The target is the head completion/stabilization protein from Bradyrhizobium.

Target sequence: MDPARPLVLTRDQHALLGELVEIMGLVESLVIESAERADPIAAKKITTETAKQQAKLWAKALTGRIPDPRIAAQISIAAKEYEEVAEDRNAFVHALFEGVYARGYVQPGYQATTARRSKTGTTRSTSELQAIRDRAGALSCLIDQVARAIP

Starting minibinder sequence: MLTIEQQIQKLKDEGAKLYRISDDKKAAITLFVGRLTKIMHENGITDEKIIKEEAEKLIKYMKEN

In silico complex, binder last:
Amino acid sequence: MDPARPLVLTRDQHALLGELVEIMGLVESLVIESAERADPIAAKKITTETAKQQAKLWAKALTGRIPDPRIAAQISIAAKEYEEVAEDRNAFVHALFEGVYARGYVQPGYQATTARRSKTGTTRSTSELQAIRDRAGALSCLIDQVARAIP
Amino acid sequence: MLTIEQQIQKLKDEGAKLYRISDDKKAAITLFVGRLTKIMHENGITDEKIIKEEAEKLIKYMKEN
């Protein structure tokens, strides 16, 4: 069944959004698995929490098991970024996309999107989506790296 | 309310710290270039040339500090 309105994202923009969703699934899996491995009691209900609470539980669990203060600093940065990337992902997943094409213009690398709760909308760009996708990828690497320090 | 210059300086300082302590230098750079891009866009700057120039400055700062 075709949607009620034509899709407006390009194939490349669809790929970026799809990659972001897939990468965030990996990031969430790494957070949950490593928190449970570090402190299964503290992480007992981590899967049902908001990203903000997941970040806090994850950071507590890992810093409680990893004595190296250098790694604790990396955990702090990763926990902050987890919450922020999750919020940025949610903004794109819940967006109404209005392409420049739908307004009679086609400009490479630009699109108009509406934030889920904004009446006036917030314009988003392909480079913003690319940057969020790249941040999610880098975050997965950082989380994986610090998780390897769990004894 | 921080100015864009203040936001970028705060980003540079935090990025240099992560770069210094991270085993994965490439991931640290990628993460912070992405955060720079977000800051630029939130302040209405979407010109890819300008963002690339600021990203190169950020990377240099992170490696040198």
């Amino acid at each position: 069944m075709d949607p009620a309105r034509p899709l407006v994202l390009t194939r490349d923009q669809h790929a970026l959004l799809g990659e972001l969703v897939e990468i965030m699934g990996l990031v969430e899996s790494l957070v949950i698995e490593s928190a449970e491995r570090a402190d299964p009691i503290a992480a007992k209900k981590i899967t049902t929490e908001t990203a903000k609470q997941q970040a806090k539980l994850w950071a507590k669990a890992l810093t409680g098991r990893i004595p190296d203060p250098r790694i604790a600093a990396q955990i702090s940065i990763a926990a902050k970024e987890y919450e922020e990337v999750a919020e940025d992902r949610n903004a794109f997943v819940h967006a109404l996309f209005e392409g420049v094409y739908a307004r009679g213009y086609v400009q490479p690398g630009y699109q108009a999107t509406t934030a889920r709760r904004s009446k006036t909308g917030t314009t988003r760009s392909t480079s913003e989506l690319q940057a969020i996708r790249d941040r999610a990828g880098a975050l997965s690497c950082l989380i994986d790296q610090v998780a390897r320090a769990i004894p | 309310m921080l100015t864009i210059e203040q936001q970028i300086q705060k980003l540079k300082d935090e990025g240099a710290k992560l770069y210094r302590i991270s085993d994965d230098k490439k991931a640290a750079i990628t993460l912070f270039v992405g955060r720079l891009t977000k800051i630029m866009h939130e302040n209405g700057i979407t010109d890819e040339k300008i963002i690339k120039e600021e990203a190169e400055k950020l990377i240099k700062y992170m490696k040198e500090n």

All structures and binding outcomes here are computed rather than measured, reflecting how a predictive model rates each variant's interface.

Q: Does D24→N + K38→M in the starting binder leave binding unchanged?

A: No, predicted binding goes up. Binder K38 forms a salt bridge with target D88 but sits near the like-charged R135, whereas M38 rests against target E128 and I132. Loop position 24 keeps its backbone hydrogen bond to target Q145, and binder H41 loses touch with target S127. Relief of charge repulsion may help, though this round cannot separate the changes. Both carry forward.

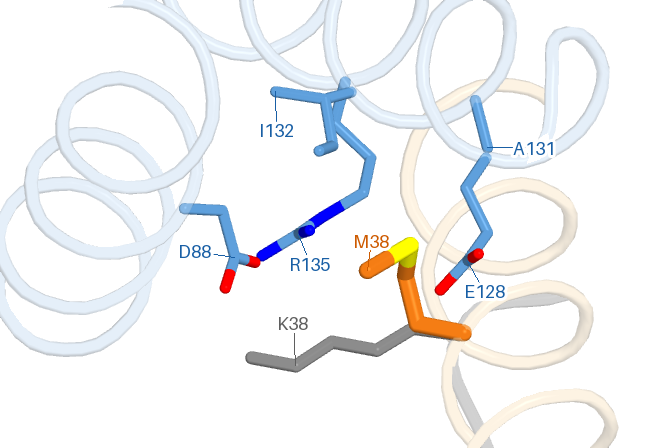
K38→M, with the old side chain in gray, the new one in orange, and target D88, E128, I132 and R135 in blue. These views use one predicted model apiece and draw its polar contacts as dashes; some don't hold up in repeat predictions, and the text doesn't count them.

Q: Is binding damaged by adding I21→K + T37→F?

A: It is; predicted binding suffers badly. Beforehand, binder I21 lies against target Q74, and binder T37 against target A131. The variant cannot be placed reliably on the target, so there are no new contacts to explain the loss.

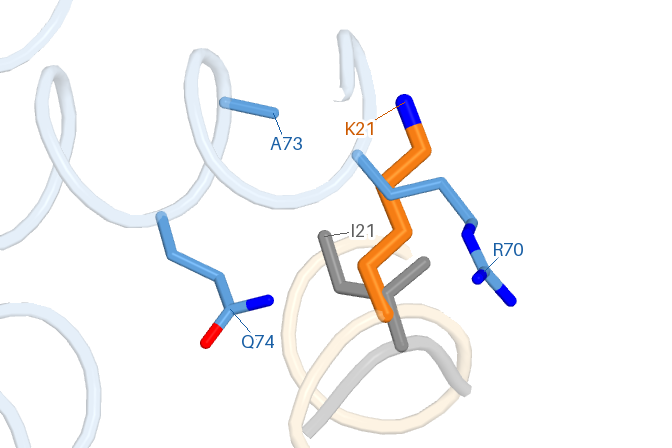
I21→K beside target R70, A73 and Q74.

Q: After E48→Q, does the binder bind more or less avidly?

A: Apparently neither; predicted binding looks about the same. Binder E48, in helix 3, has no lasting contact with the target, while Q48 hydrogen-bonds to target S127. That bond seems to add little, and the change is not kept.

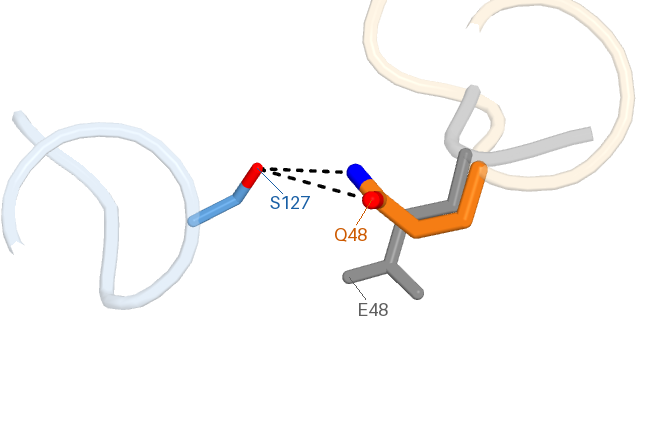
E48→Q beside target S127.

Q: Does R35→K leave binding unchanged?

A: No, predicted binding rises. In binder helix 2, R35 forms a salt bridge with target E81 but also lies near the target's positive K80 and R135. K35 bridges to both E81 and E84 without those close approaches, so the smaller charged group probably fits this acidic patch more cleanly. It joins N24 and M38 in the best design so far.

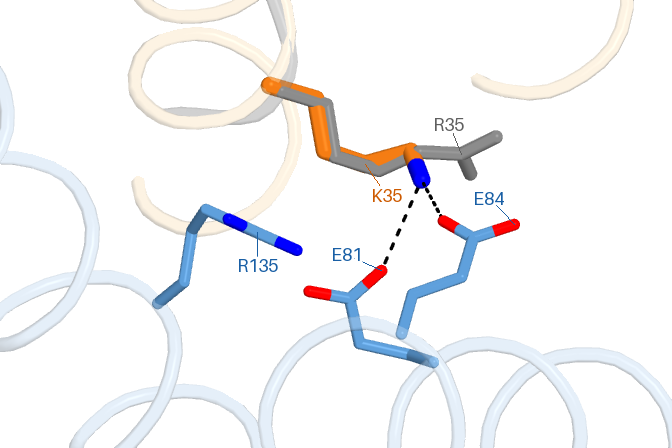
R35→K among target E81, E84 and R135.

Q: Does E14→Y + S22→H damage binding?

A: It does; modelled binding suffers greatly. Binder position 14 trades a salt bridge with target K80 for contact with I77. In the binder's loop, S22 only grazes the target, whereas H22 meets L142 and hydrogen-bonds to Q145. The lost charge pair may outweigh these additions, but either change could be responsible.

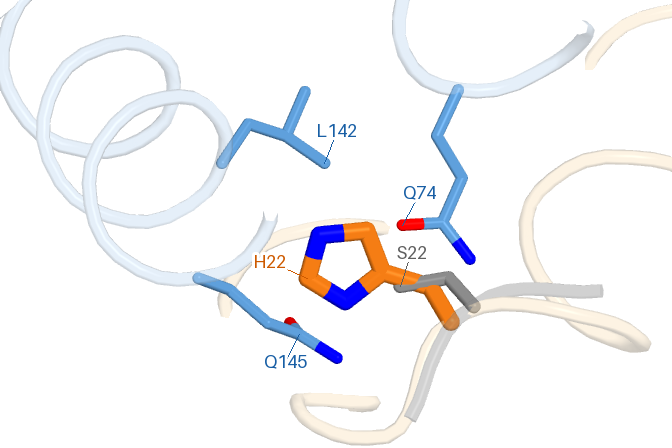
S22→H near target Q74, L142 and Q145.

Q: After L31→G, is the target bound more or less avidly?

A: Far less avidly, the prediction suggests. Binder L31, in helix 2, nestles against target E81 and R135, while glycine scarcely reaches R135 and A138. Binder K35 also ends up near the like-charged R135. Removing the leucine probably leaves a gap and may loosen the helix.

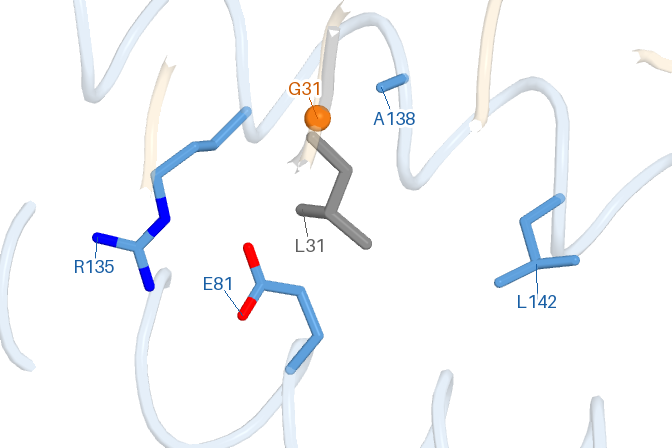
L31→G among target E81, R135, A138 and L142.

Q: Does T37→Y leave binding as it is?

A: No, predicted binding goes down. Both side chains sit against target A131, so the contacts offer no clear explanation. The ring gains no new partner and may be too bulky for this spot.

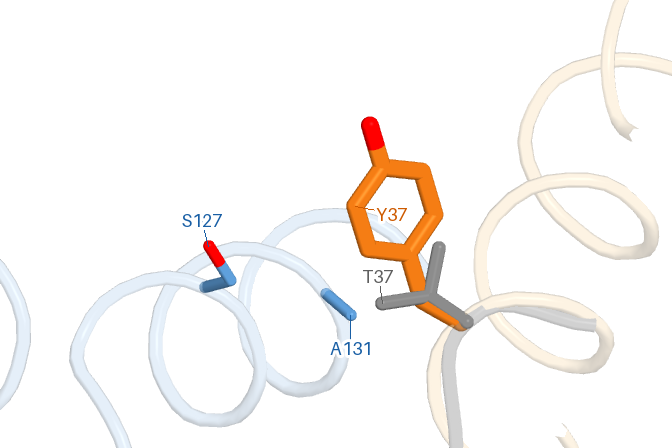
T37→Y beside target S127 and A131.

Q: Would you expect K35→L to damage binding?

A: Predicted binding does suffer, severely. Leucine cannot form the salt bridges that binder K35 makes with target E81 and E84, and the variant has no dependable modelled position on the target. This suggests that position 35 needs its positive charge.

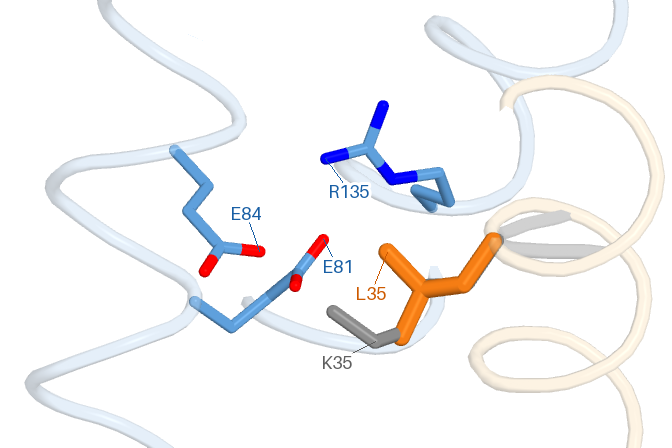
K35→L, overlaid on the earlier design's pose, with target E81, E84 and R135.

Q: After G34→A + H41→Q, does the binder hold on more or less avidly?

A: Much less avidly, as modelled. Binder A34 presses on target A131 and R135, which glycine only brushes. Binder Q41 keeps histidine's hydrogen bond to target S125, touches S127 and bonds to the backbone of E128. Further along helix 2, however, binder A27 and T30 lose contact with target A138 and D134, respectively. The added methyl may prop the helix away, though neither change is tested alone.

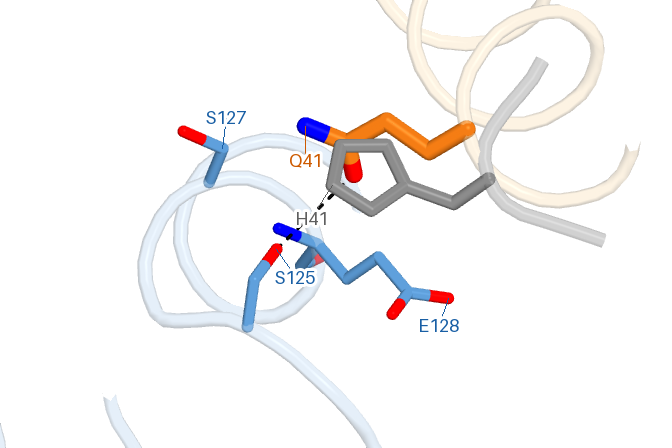
H41→Q beside target S125, S127 and E128.

Q: Does H41→F leave binding unchanged?

A: No, computed binding falls. Binder H41 hydrogen-bonds to target S125 and leans on E128. Phenylalanine lies against S125, S127 and E128 but cannot make that bond, so a nonpolar ring seems a poorer match for this polar patch.

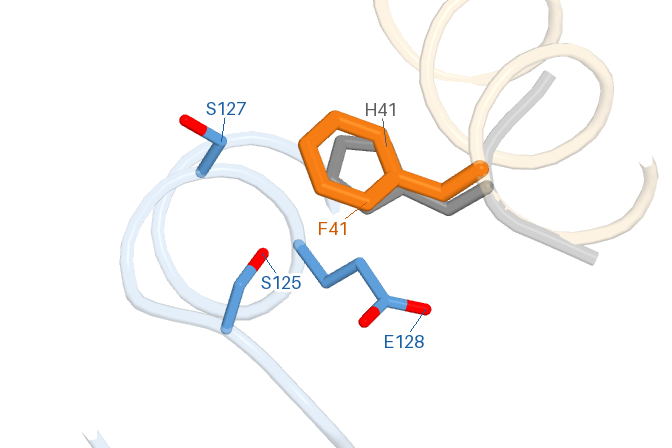
H41→F beside target S125, S127 and E128.

Q: Is binding harmed by L31→M + H41→D?

A: It is; predicted binding suffers heavily. Binder M31 keeps leucine's contact with target E81 but exchanges R135 for A138, L139 and L142. Binder D41 loses the hydrogen bond to target S125 and puts a negative charge beside E128. That repulsion is a plausible cause, although the altered packing at position 31 may contribute.

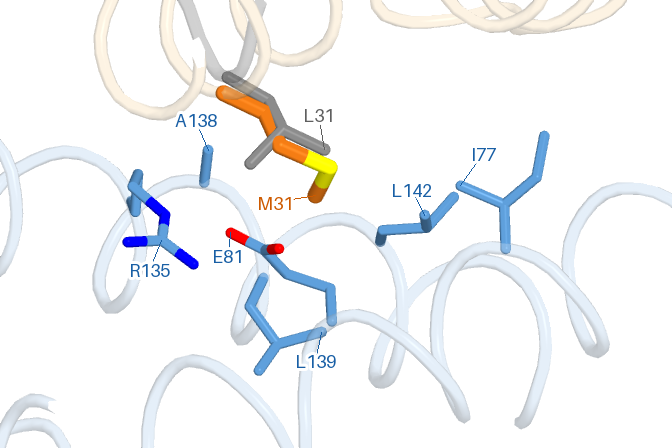
L31→M among target E81, R135, A138, L139 and L142.

Q: After I21→K alone, is binding more or less avid?

A: Far less avid, by prediction. Binder I21, at the end of helix 1, touches target R70, A73 and Q74, with backbone hydrogen bonds to R70 and Q74. Lysine keeps the packing but loses the bond to R70, and its charge may be unwelcome near that arginine. This change could by itself account for the loss with I21→K + T37→F.

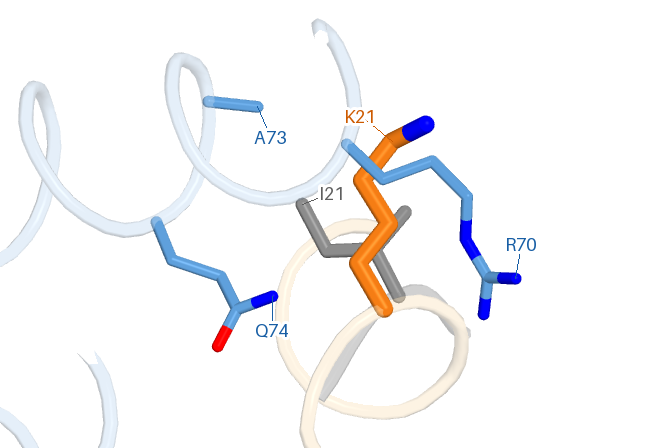
I21→K with target R70, A73 and Q74.

Q: Does N24→S + M38→K leave binding unchanged?

A: No, predicted binding drops sharply. Binder S24 retains the backbone hydrogen bond to target Q145. Binder K38 regains the salt bridge with target D88, but gives up methionine's packing against E128, I132 and R135 and brings its charge near R135. Binder H41 also loses its bond to target S125. The contacts point toward position 38 without proving it responsible.

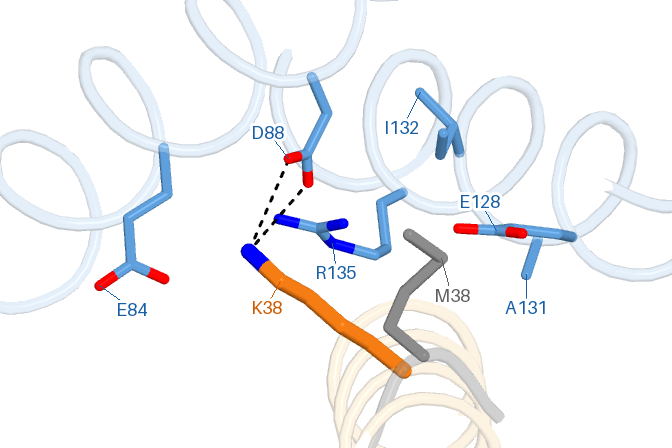
M38→K among target D88, E128, I132 and R135.

Q: Does D23→T + K35→E damage binding?

A: It does; modelled binding suffers greatly. Binder D23 merely skims target Q145, while T23 hydrogen-bonds to it. Binder E35 finds a salt bridge with target R135, but now faces E81 and E84, lysine's former partners, with a like charge. Together with K35→L, this suggests that pairing with the acids matters more.

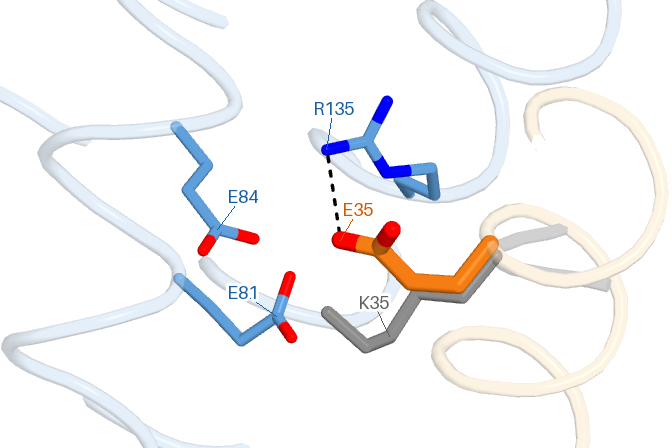
K35→E among target E81, E84 and R135.

Q: After N24→Y + A27→I, does the binder bind more or less avidly?

A: Less avidly, it seems from the prediction. Binder Y24 loses the backbone hydrogen bond to target Q145 and hardly reaches that residue. Binder A27 fits against target A138 and L142, whereas the larger I27 meets C141 and L142. Either the lost bond or the extra bulk could be the cause.

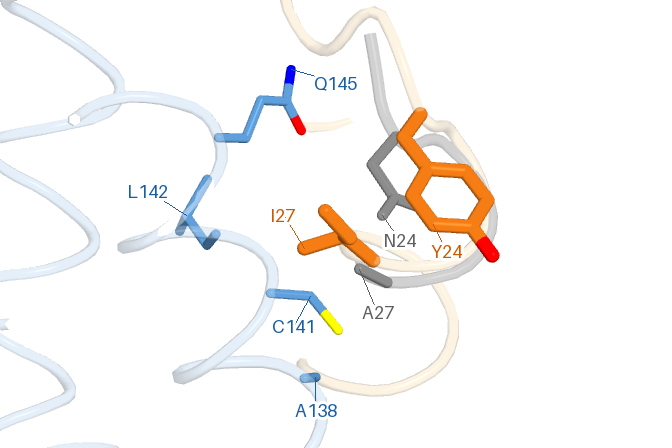
N24→Y + A27→I near target A138, C141, L142 and Q145.

Q: Does D13→N + K17→E leave binding unchanged?

A: No, predicted binding goes up. Both positions lie in binder helix 1. Before and after, position 13 has no consistent target contact and position 17 only grazes target A73, so the contacts do not explain the gain. A longer-range charge effect is possible. Both changes join the best design so far.

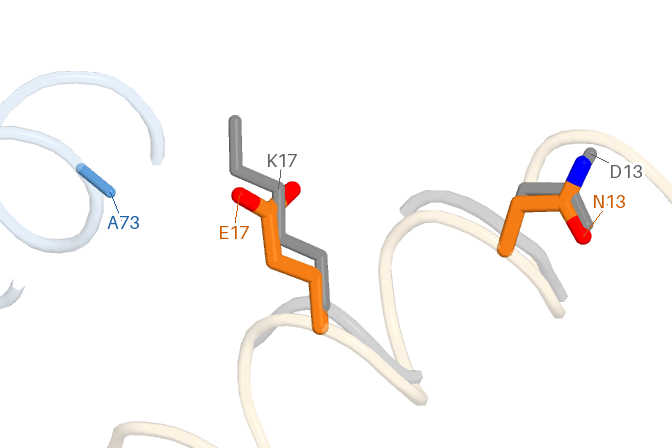
D13→N + K17→E with target A73.

Q: Is binding damaged by F32→A + M38→K?

A: It is; predicted binding suffers badly. Binder K38 again swaps methionine's packing against target E128, I132 and R135 for a salt bridge with D88 and a like charge near R135. Neither F32 nor A32 of the binder steadily touches the target, though losing the ring could weaken the binder's own fold. The two effects cannot be separated here.

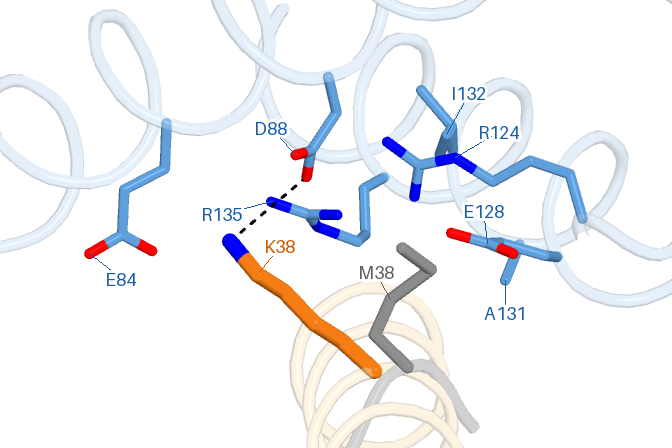
M38→K with target E84, D88, E128, I132 and R135.

The best design overall carries D13→N + K17→E + D24→N + R35→K + K38→M. It has a confidently modelled interface and is predicted to bind far better than the starting binder.

Final sequence: MLTIEQQIQKLKNEGAELYRISDNKKAAITLFVGKLTMIMHENGITDEKIIKEEAEKLIKYMKEN

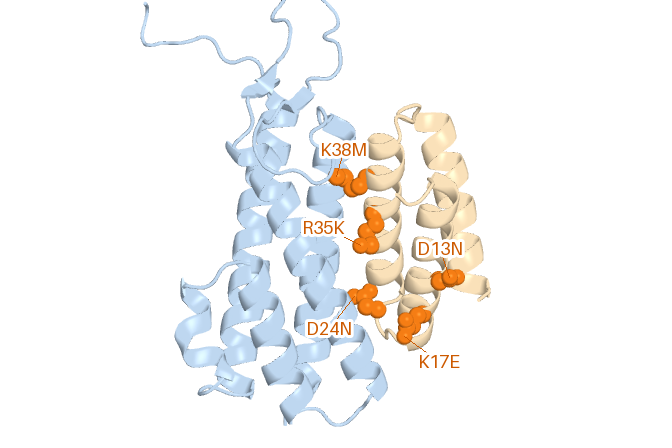
The final complex, with the target in pale blue, the binder in pale orange, and side chains that differ from the start as orange spheres.

The predictions favor an interface carried mainly by binder helix 2. Position 35 wants a positive side chain, lysine over arginine, facing target E81 and E84. Position 31 favors leucine against target E81 and R135, and position 41 favors histidine at the target's polar S125, S127 and E128. At position 38, methionine against target E128, I132 and R135 appears preferable to lysine, although that swap always comes with another change. Small residues seem to suit binder positions 27, 34 and 37, opposite target A138 and A131, with only position 37 tested alone.

Outside that helix, the predictions favor binder I21 against target Q74, a backbone hydrogen bond from binder position 24 to target Q145, and N13 with E17 as a pair in binder helix 1. They argue against lysine at 21, glycine at 31, leucine at 35, tyrosine at 37 and phenylalanine at 41, and probably against acids at 35 or 41, which face acids on the target. An added hydrogen bond or salt bridge does not ensure better predicted binding, especially when it costs existing packing or brings like charges together.